The target was a 3'-5' exonuclease from Saprospiraceae, possibly a single domain of the full protein. The binder was an 83-residue helical miniprotein. Both the structures and the binding effects described here were computed, so each effect is a prediction and not a measurement.

Target sequence: MYLIFDCSAIAKPTNYKAPFSDTFAWPRLIHLSWILLNSEYKPIEDFDCIVKPDGFTIDENVEKNAHIDADDIVKKGAPLEEILDKFSASVDKAEYIFAHNLSYNENVVGAEYIRKVKSINMFKKERYCLMQESTYYCKLPAKGGGYKWPTLNELHATCFNHGYKPTNNARADVIAAARCFIKLKKTGQLEDLFEE

Starting binder sequence: RRRFSREEYDELEREAIELFRGLSEDAKKEVIELAQTGDRDAISNAVVRAIFDDEDDDFVDFLEDLLFLVDNDDFIDWILRQR

In the modelled complex, the starting binder used its N-terminal loop and helices 1, 3 and 4. F52 of helix 3 sat at the centre of a nonpolar patch formed by target residues I35, P43, I175, A178 and I182, with binder residues V48, I51 and L67 also against I175. Helix 4 presented three acids, D57, D61 and E64, to target R179, and its F68 lay against Y164, T167 and A172. On the edges, binder E11 formed a salt bridge with target K165, and D53 formed one with K42. F4, in the loop, rested on T167. This design was the first baseline.

### Mutant D57E, E64K, F68L

Three helix 4 residues were replaced together. D57 had packed on target F160 and paired with R179; E64 had hydrogen-bonded to H156 and also paired with R179; F68 had covered Y164, T167 and A172. By the model's reckoning, the triple mutant was a far weaker binder than the baseline, which was retained. No reliable placement was found for the new side chains. E64K put a positive charge where an acid had faced R179, a likely source of repulsion, but the three effects could not be separated.

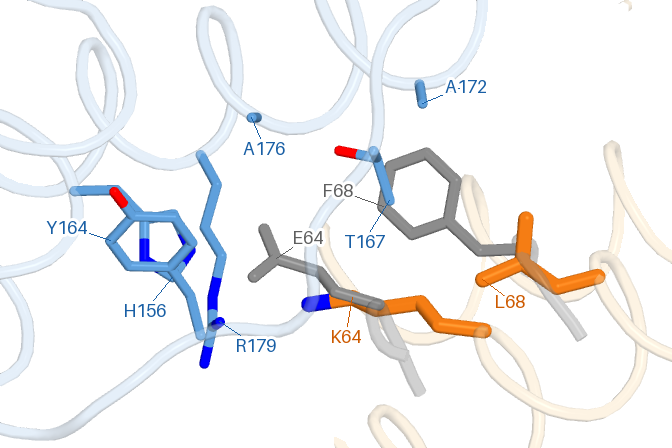
E64K and F68L, with the old side chains in gray, the new ones in orange and target residues including H156, Y164, T167, A172 and R179 in blue. Each close-up shows one of several predicted models, with close polar atoms joined by dashes; some don't hold up in repeat predictions, and the text doesn't count them.

### Mutant R3H, V60G

R3, in the N-terminal loop, had only grazed target H67 and N169, while V60 of helix 4 had packed on R179. Here R3H and V60G were examined, and binding to the target was predicted to be enhanced by the pair. Both were carried forward into a new baseline. H3 now packed on H67, and its side chain hydrogen-bonded to that residue's backbone; G60 scarcely met R179, and the D53 salt bridge with K42 was lost. The gain may have come from the aromatic, polar histidine at position 3, though V60G was not tested apart from it.

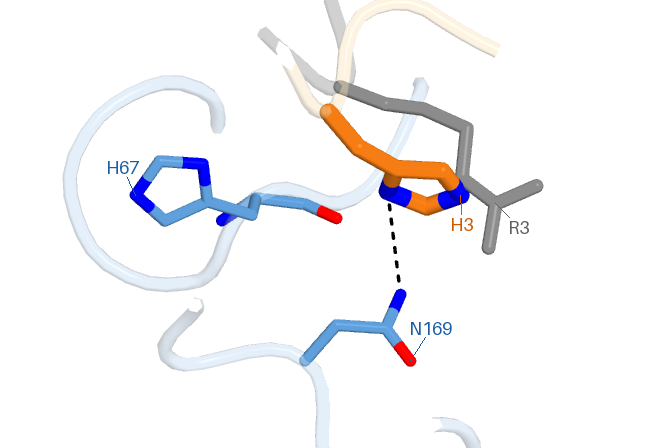
R3H beside target residues H67 and N169.

### Mutant D53S

D53, on helix 3, was by now only marginally in contact with target K42. Given D53S, the model expected binding that was essentially unaltered, and the baseline was kept. S53 remained at the same distant edge of K42, while F52 additionally packed on R179 and E11 lost its salt bridge with K165. With so slight a contact at the outset, there was probably little for the replacement to remove.

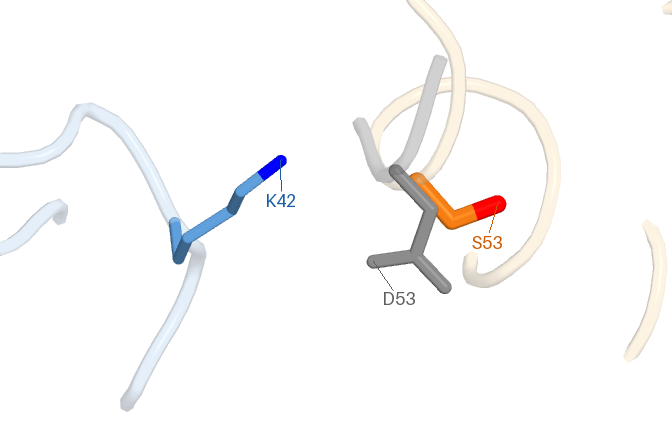
D53S near target residue K42.

### Mutant E15R, D57A

E15 of helix 1 packed on target H162 and hydrogen-bonded to it. D57 packed on F160, formed a salt bridge with K183 and made a hydrogen bond to R179 through its backbone. By the model's reckoning, the double mutant was a much weaker binder than the baseline, which stood. Neither new residue could be placed with confidence. D57A removed a negative charge from beside basic K183, a plausible loss, but E15R changed a second contact at the same time.

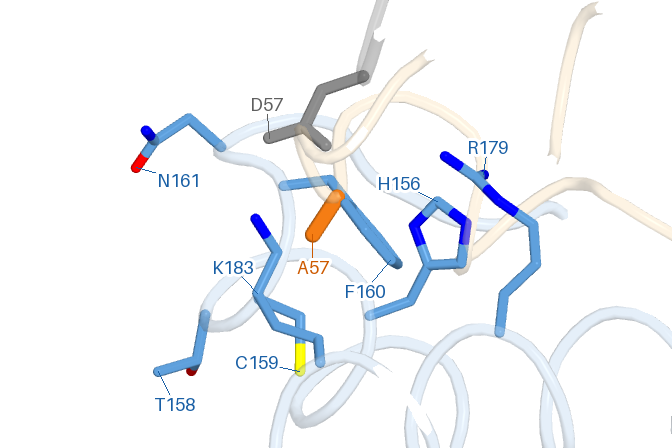
D57A laid onto the earlier design's pose, near target residues F160, R179 and K183.

### Mutant H3E, R49F, E64T

H3 packed on target H67 and hydrogen-bonded to its backbone. R49, on helix 3, had no lasting contact, and E64 held H156 and R179. Here H3E, R49F and E64T were examined together, and binding to the target was predicted to be diminished by them; the baseline did not change. E3 hydrogen-bonded to N169 but lay near D72, another acid. F49 gained packing on P43, whereas T64 made only marginal contact with I175 and R179, and E15 lost H162. The shorter, uncharged T64 could not replace the salt bridge to R179, which may have contributed.

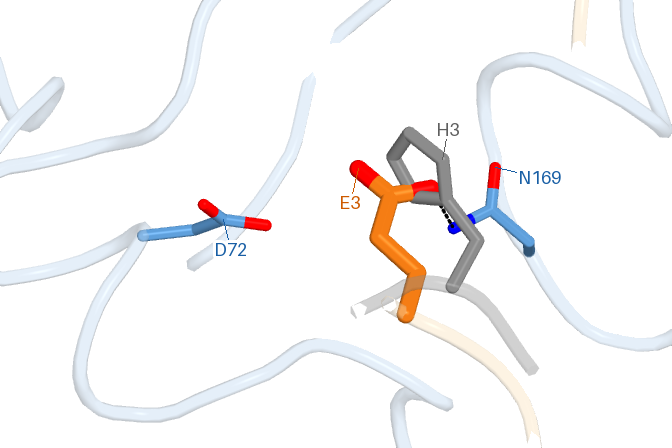
H3E near target residues D72 and N169, with the old binder laid onto the new pose.

### Mutant F52L, D57W, E64N

F52 filled the patch of I35, P43, I175, A178 and I182 on the target, and its backbone hydrogen-bonded to K42. D57 contacted F160, R179 and K183, and E64 contacted H156 and R179. Given F52L, D57W and E64N, the model expected binding that was greatly diminished, and the baseline remained in place. None of the three new side chains had a dependable position. Two acids had been removed from a basic region and an aromatic ring from a nonpolar one, so the cause could not be assigned to any single replacement.

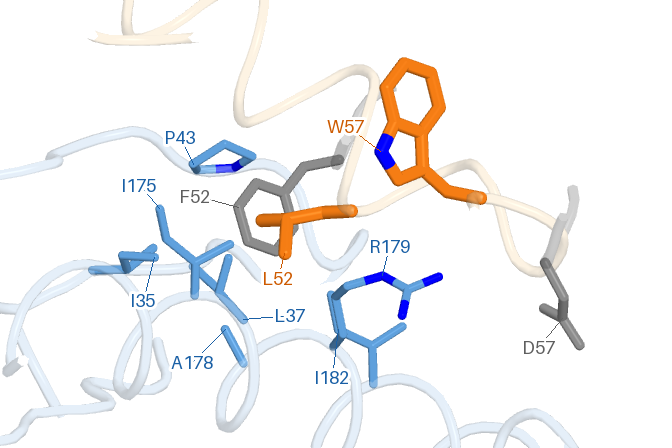
F52L and D57W, with target residues including I35, P43, I175, R179 and I182.

### Mutant H3R, D41S, D53N

H3 contacted target H67, D41 of helix 3 formed a salt bridge with K76, and D53 stayed at the margin of K42. By the model's reckoning, the triple mutant was about as good a binder as the baseline, which was not replaced. R3 formed a salt bridge with D72, S41 had no steady partner, and N53 was as peripheral as D53 had been. One salt bridge gained and one lost may have roughly cancelled out.

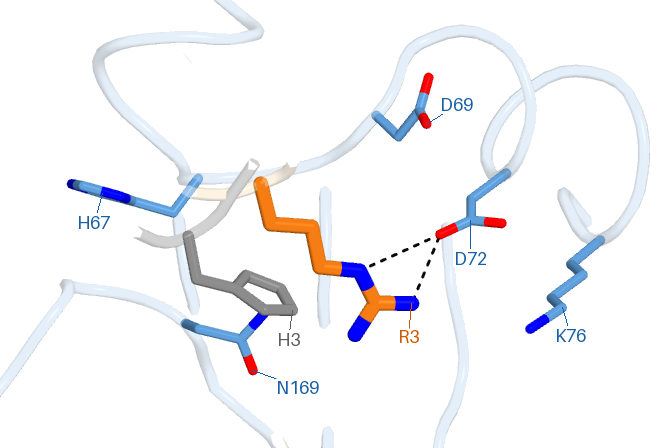
H3R among target residues H67, D69, D72 and N169.

### Mutant D53W, D61L

D53 was again the marginal neighbour of K42, while D61 of helix 4 packed on target H162 and formed a salt bridge with R179. Here D53W and D61L were examined, and binding to the target was predicted to be severely diminished by the pair. The baseline was unchanged. Neither new side chain was placed with confidence. Leucine cannot pair with R179 as an acid does, which may have mattered, but the bulk of W53 was a second possible cause.

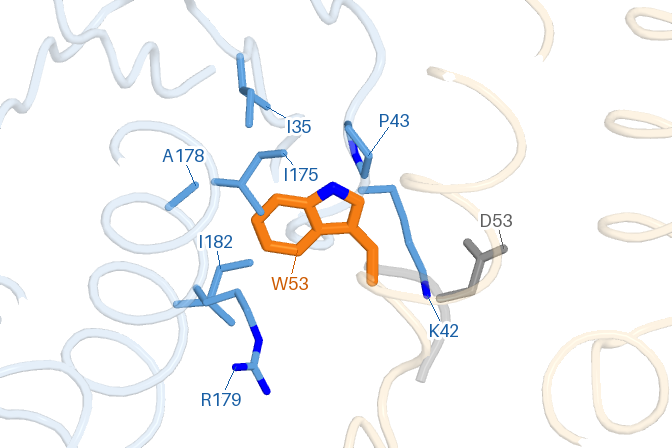
D53W near target residues K42, P43, I175 and R179.

### Mutant F4Y, F52E, F68Y

Three phenylalanines were replaced. F4 packed on target K165 and T167, F52 occupied the nonpolar patch, and F68 lay on Y164, T167 and A172. Given these replacements, the model expected binding that was much diminished, and the earlier baseline was kept. The whole pose shifted: E52 touched only K42 and P43, Y4 kept K165 alone, and Y68 moved to K165, P166 and A172. A charged side chain suits a nonpolar patch poorly, which is a likely part of the loss.

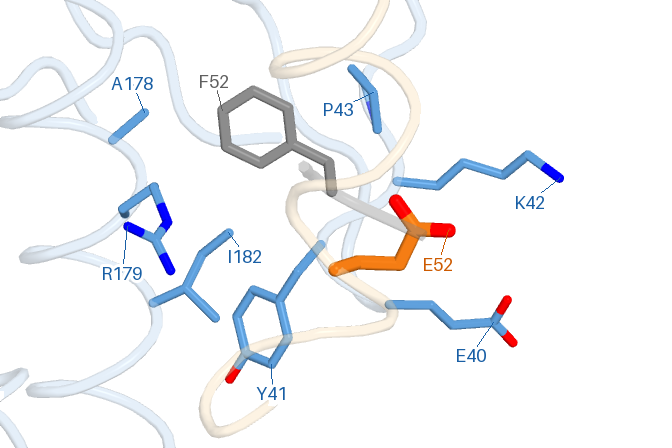
F52E near target residues K42, P43, A178, R179 and I182.

### Mutant D61N

D61 packed on target H162 and formed a salt bridge with R179. By the model's reckoning, the D61N mutant was a far stronger binder than the baseline, and N61 was carried forward. N61 still packed on H162, and it exchanged the salt bridge with R179 for a hydrogen bond; L19 of helix 1 also came to rest on H162. The neutral amide evidently retained a polar link, but these modest changes did not explain so large a predicted gain.

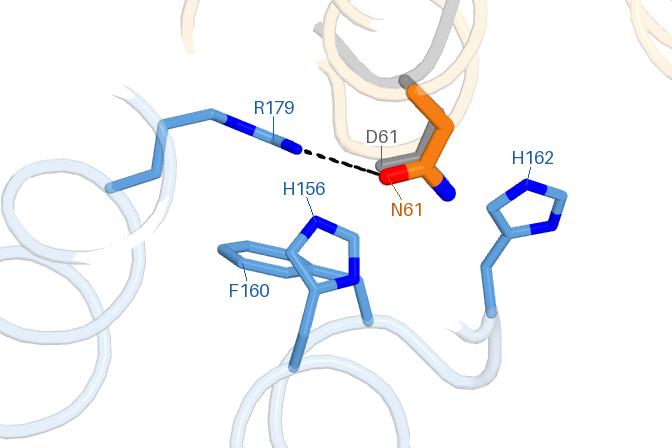
D61N beside target residues F160, H162 and R179.

### Mutant E15L, E64D

E15 packed on and hydrogen-bonded to target H162, and E64 contacted H156 and R179. Here E15L and E64D were examined, and binding to the target was predicted to be strongly diminished by them, so the baseline stood. Neither replacement had a trustworthy pose. Leucine cannot make the side-chain hydrogen bond of E15, and aspartate is shorter than glutamate; either change could have contributed.

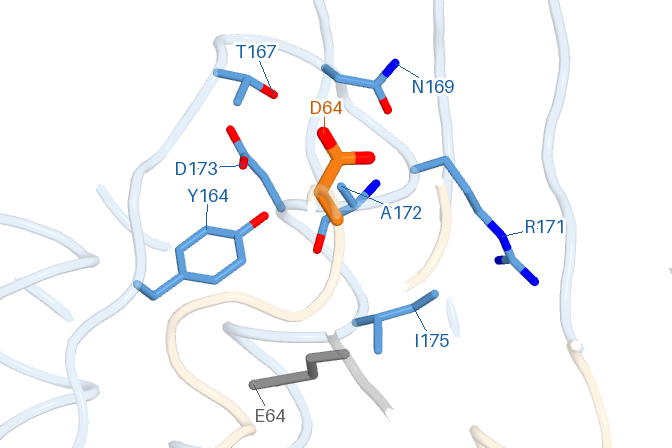
E64D laid onto the earlier design's pose, near target residues Y164, T167, A172 and I175.

### Mutant V48F

V48, on helix 3, packed on target I175. Given V48F, the model expected binding that was practically unaltered, and V48 was retained. The larger F48 reached I35, P43, D46 and R171 as well as I175. The contacts did not show why this broader packing brought no predicted advantage.

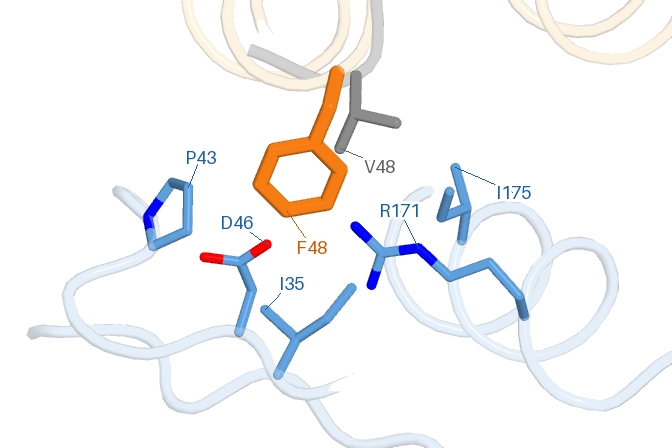
V48F among target residues I35, P43, D46, R171 and I175.

### Mutant E8M, F52Q

E8 of helix 1 formed a salt bridge with target K165, and F52 filled its nonpolar patch. By the model's reckoning, the double mutant was a weaker binder than the baseline, which was kept. M8 scarcely met K165, and Q52 packed only on Y41 and K42. A polar amide is a poor substitute for an aromatic ring against nonpolar residues, though the lost charge at position 8 may also have counted.

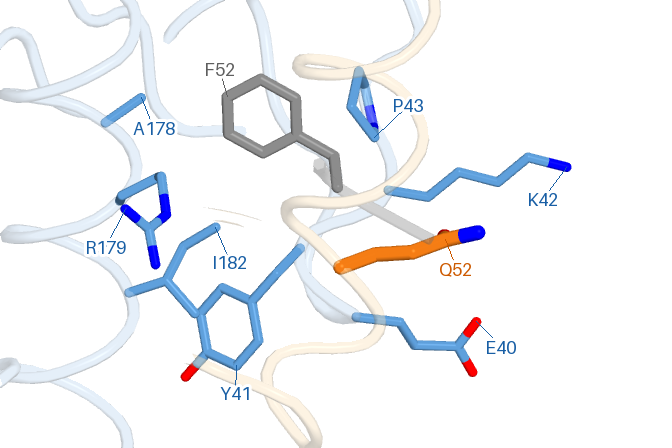
F52Q near target residues Y41, K42, P43 and A178.

### Mutant N61V

N61 packed on target H162 and hydrogen-bonded to R179. Here N61V was examined alone, and binding to the target was predicted to be greatly diminished by it; N61 was retained. V61 only grazed H162, and contacts made by H3, F4 and E15 were lost elsewhere. Valine's side chain cannot form hydrogen bonds, which probably explains the missing link to R179.

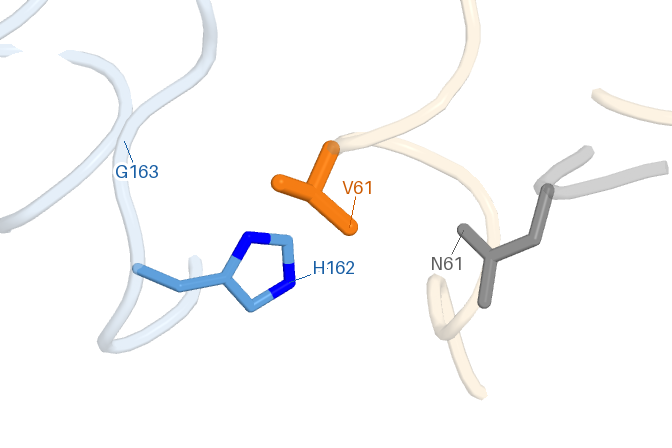
N61V near target residues H162 and G163, with the old binder laid onto the new pose.

### Mutant R2Y, E64L, F68Q

R2, in the N-terminal loop, had no steady partner. E64 contacted target H156 and R179, and F68 covered Y164, T167 and A172. Given these three replacements, the model expected binding that was improved, and all three were carried forward. Y2 packed on H67, T167, N169 and A172, and L64 on H156, Y164, I175 and A176, while Q68 made only marginal contacts. The new aromatic and nonpolar packing may have outweighed the lost salt bridge, but no replacement was isolated.

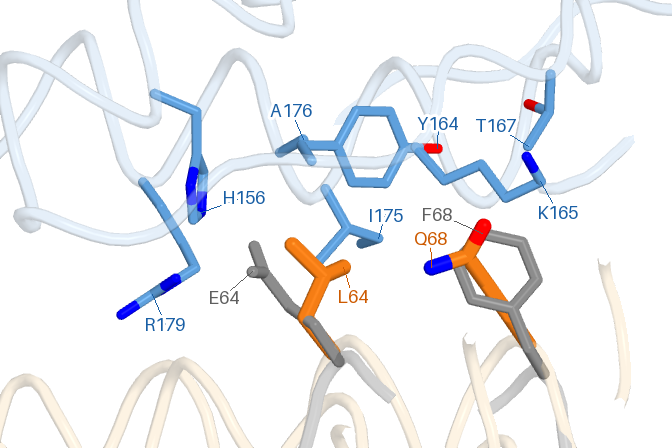
E64L and F68Q among target residues H156, Y164, T167, I175 and R179.

### Mutant F52W

F52 still packed on target I35, P43, I175, A178 and I182, with its backbone hydrogen-bonded to K42. By the model's reckoning, the F52W mutant was a weaker binder than the baseline, and F52 was kept. W52 touched the same five residues and R179 as well, but the backbone hydrogen bond was absent. The larger ring system may have fitted the patch less well, although its packing contacts alone did not show this.

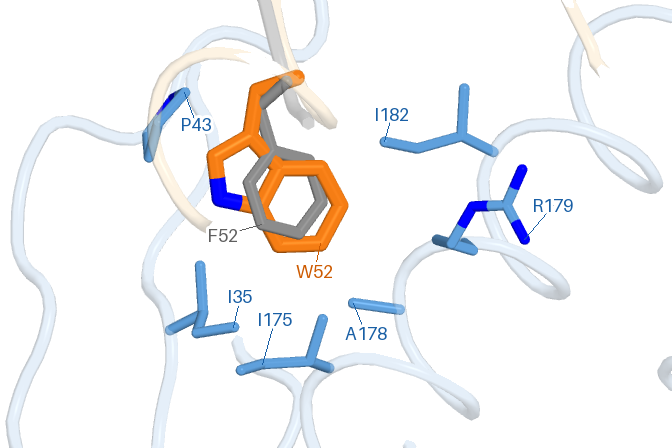
F52W against target residues I35, P43, I175, A178, R179 and I182.

### The final design and what the target favored

The best design overall was the R2Y, E64L, F68Q mutant, which also carried R3H, V60G and D61N. It was predicted to bind far better than the starting design, in a confidently modelled pose.

Final binder sequence: RYHFSREEYDELEREAIELFRGLSEDAKKEVIELAQTGDRDAISNAVVRAIFDDEDDDFGNFLLDLLQLVDNDDFIDWILRQR

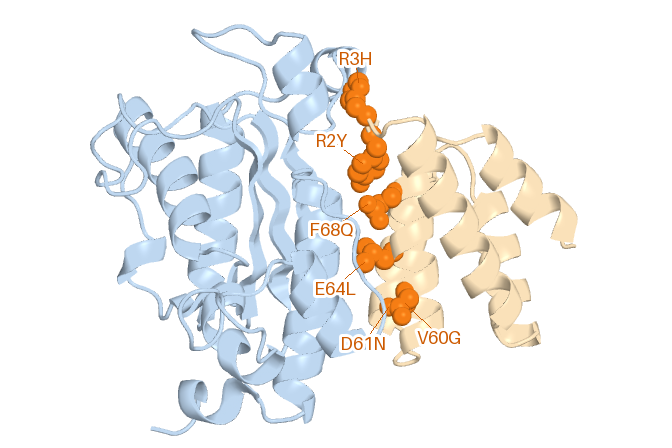
The whole final complex, with the target in pale blue, the binder in pale orange and the side chains that differ from the start as orange spheres.

The predictions favored a phenylalanine at position 52, against the target's I35, P43, I175, A178 and I182. Every group containing F52L, F52E or F52Q was predicted to be weaker, and so was F52W alone; charged, polar or oversized side chains were best avoided there. Position 61 called for asparagine, which met H162 and R179: aspartate was predicted to be much weaker, as was valine, and leucine fell in a losing pair.

Around this core, the target offered basic residues that suited acids: K183 for D57, K165 for E8, and H162 as a polar partner for E15. Every replacement tried at these three positions belonged to a weaker mutant, but always in company, so their individual importance remained uncertain. At position 64, leucine occurred in an improved group, whereas lysine, threonine, asparagine and aspartate occurred in weaker ones; nonpolar packing seemed able to replace the acid there. The N-terminal loop appeared to favor Y2 and H3 near H67, again without isolated tests. Position 53 tolerated serine, and position 48 accepted valine or phenylalanine equally, so neither seemed a promising place to seek further gains.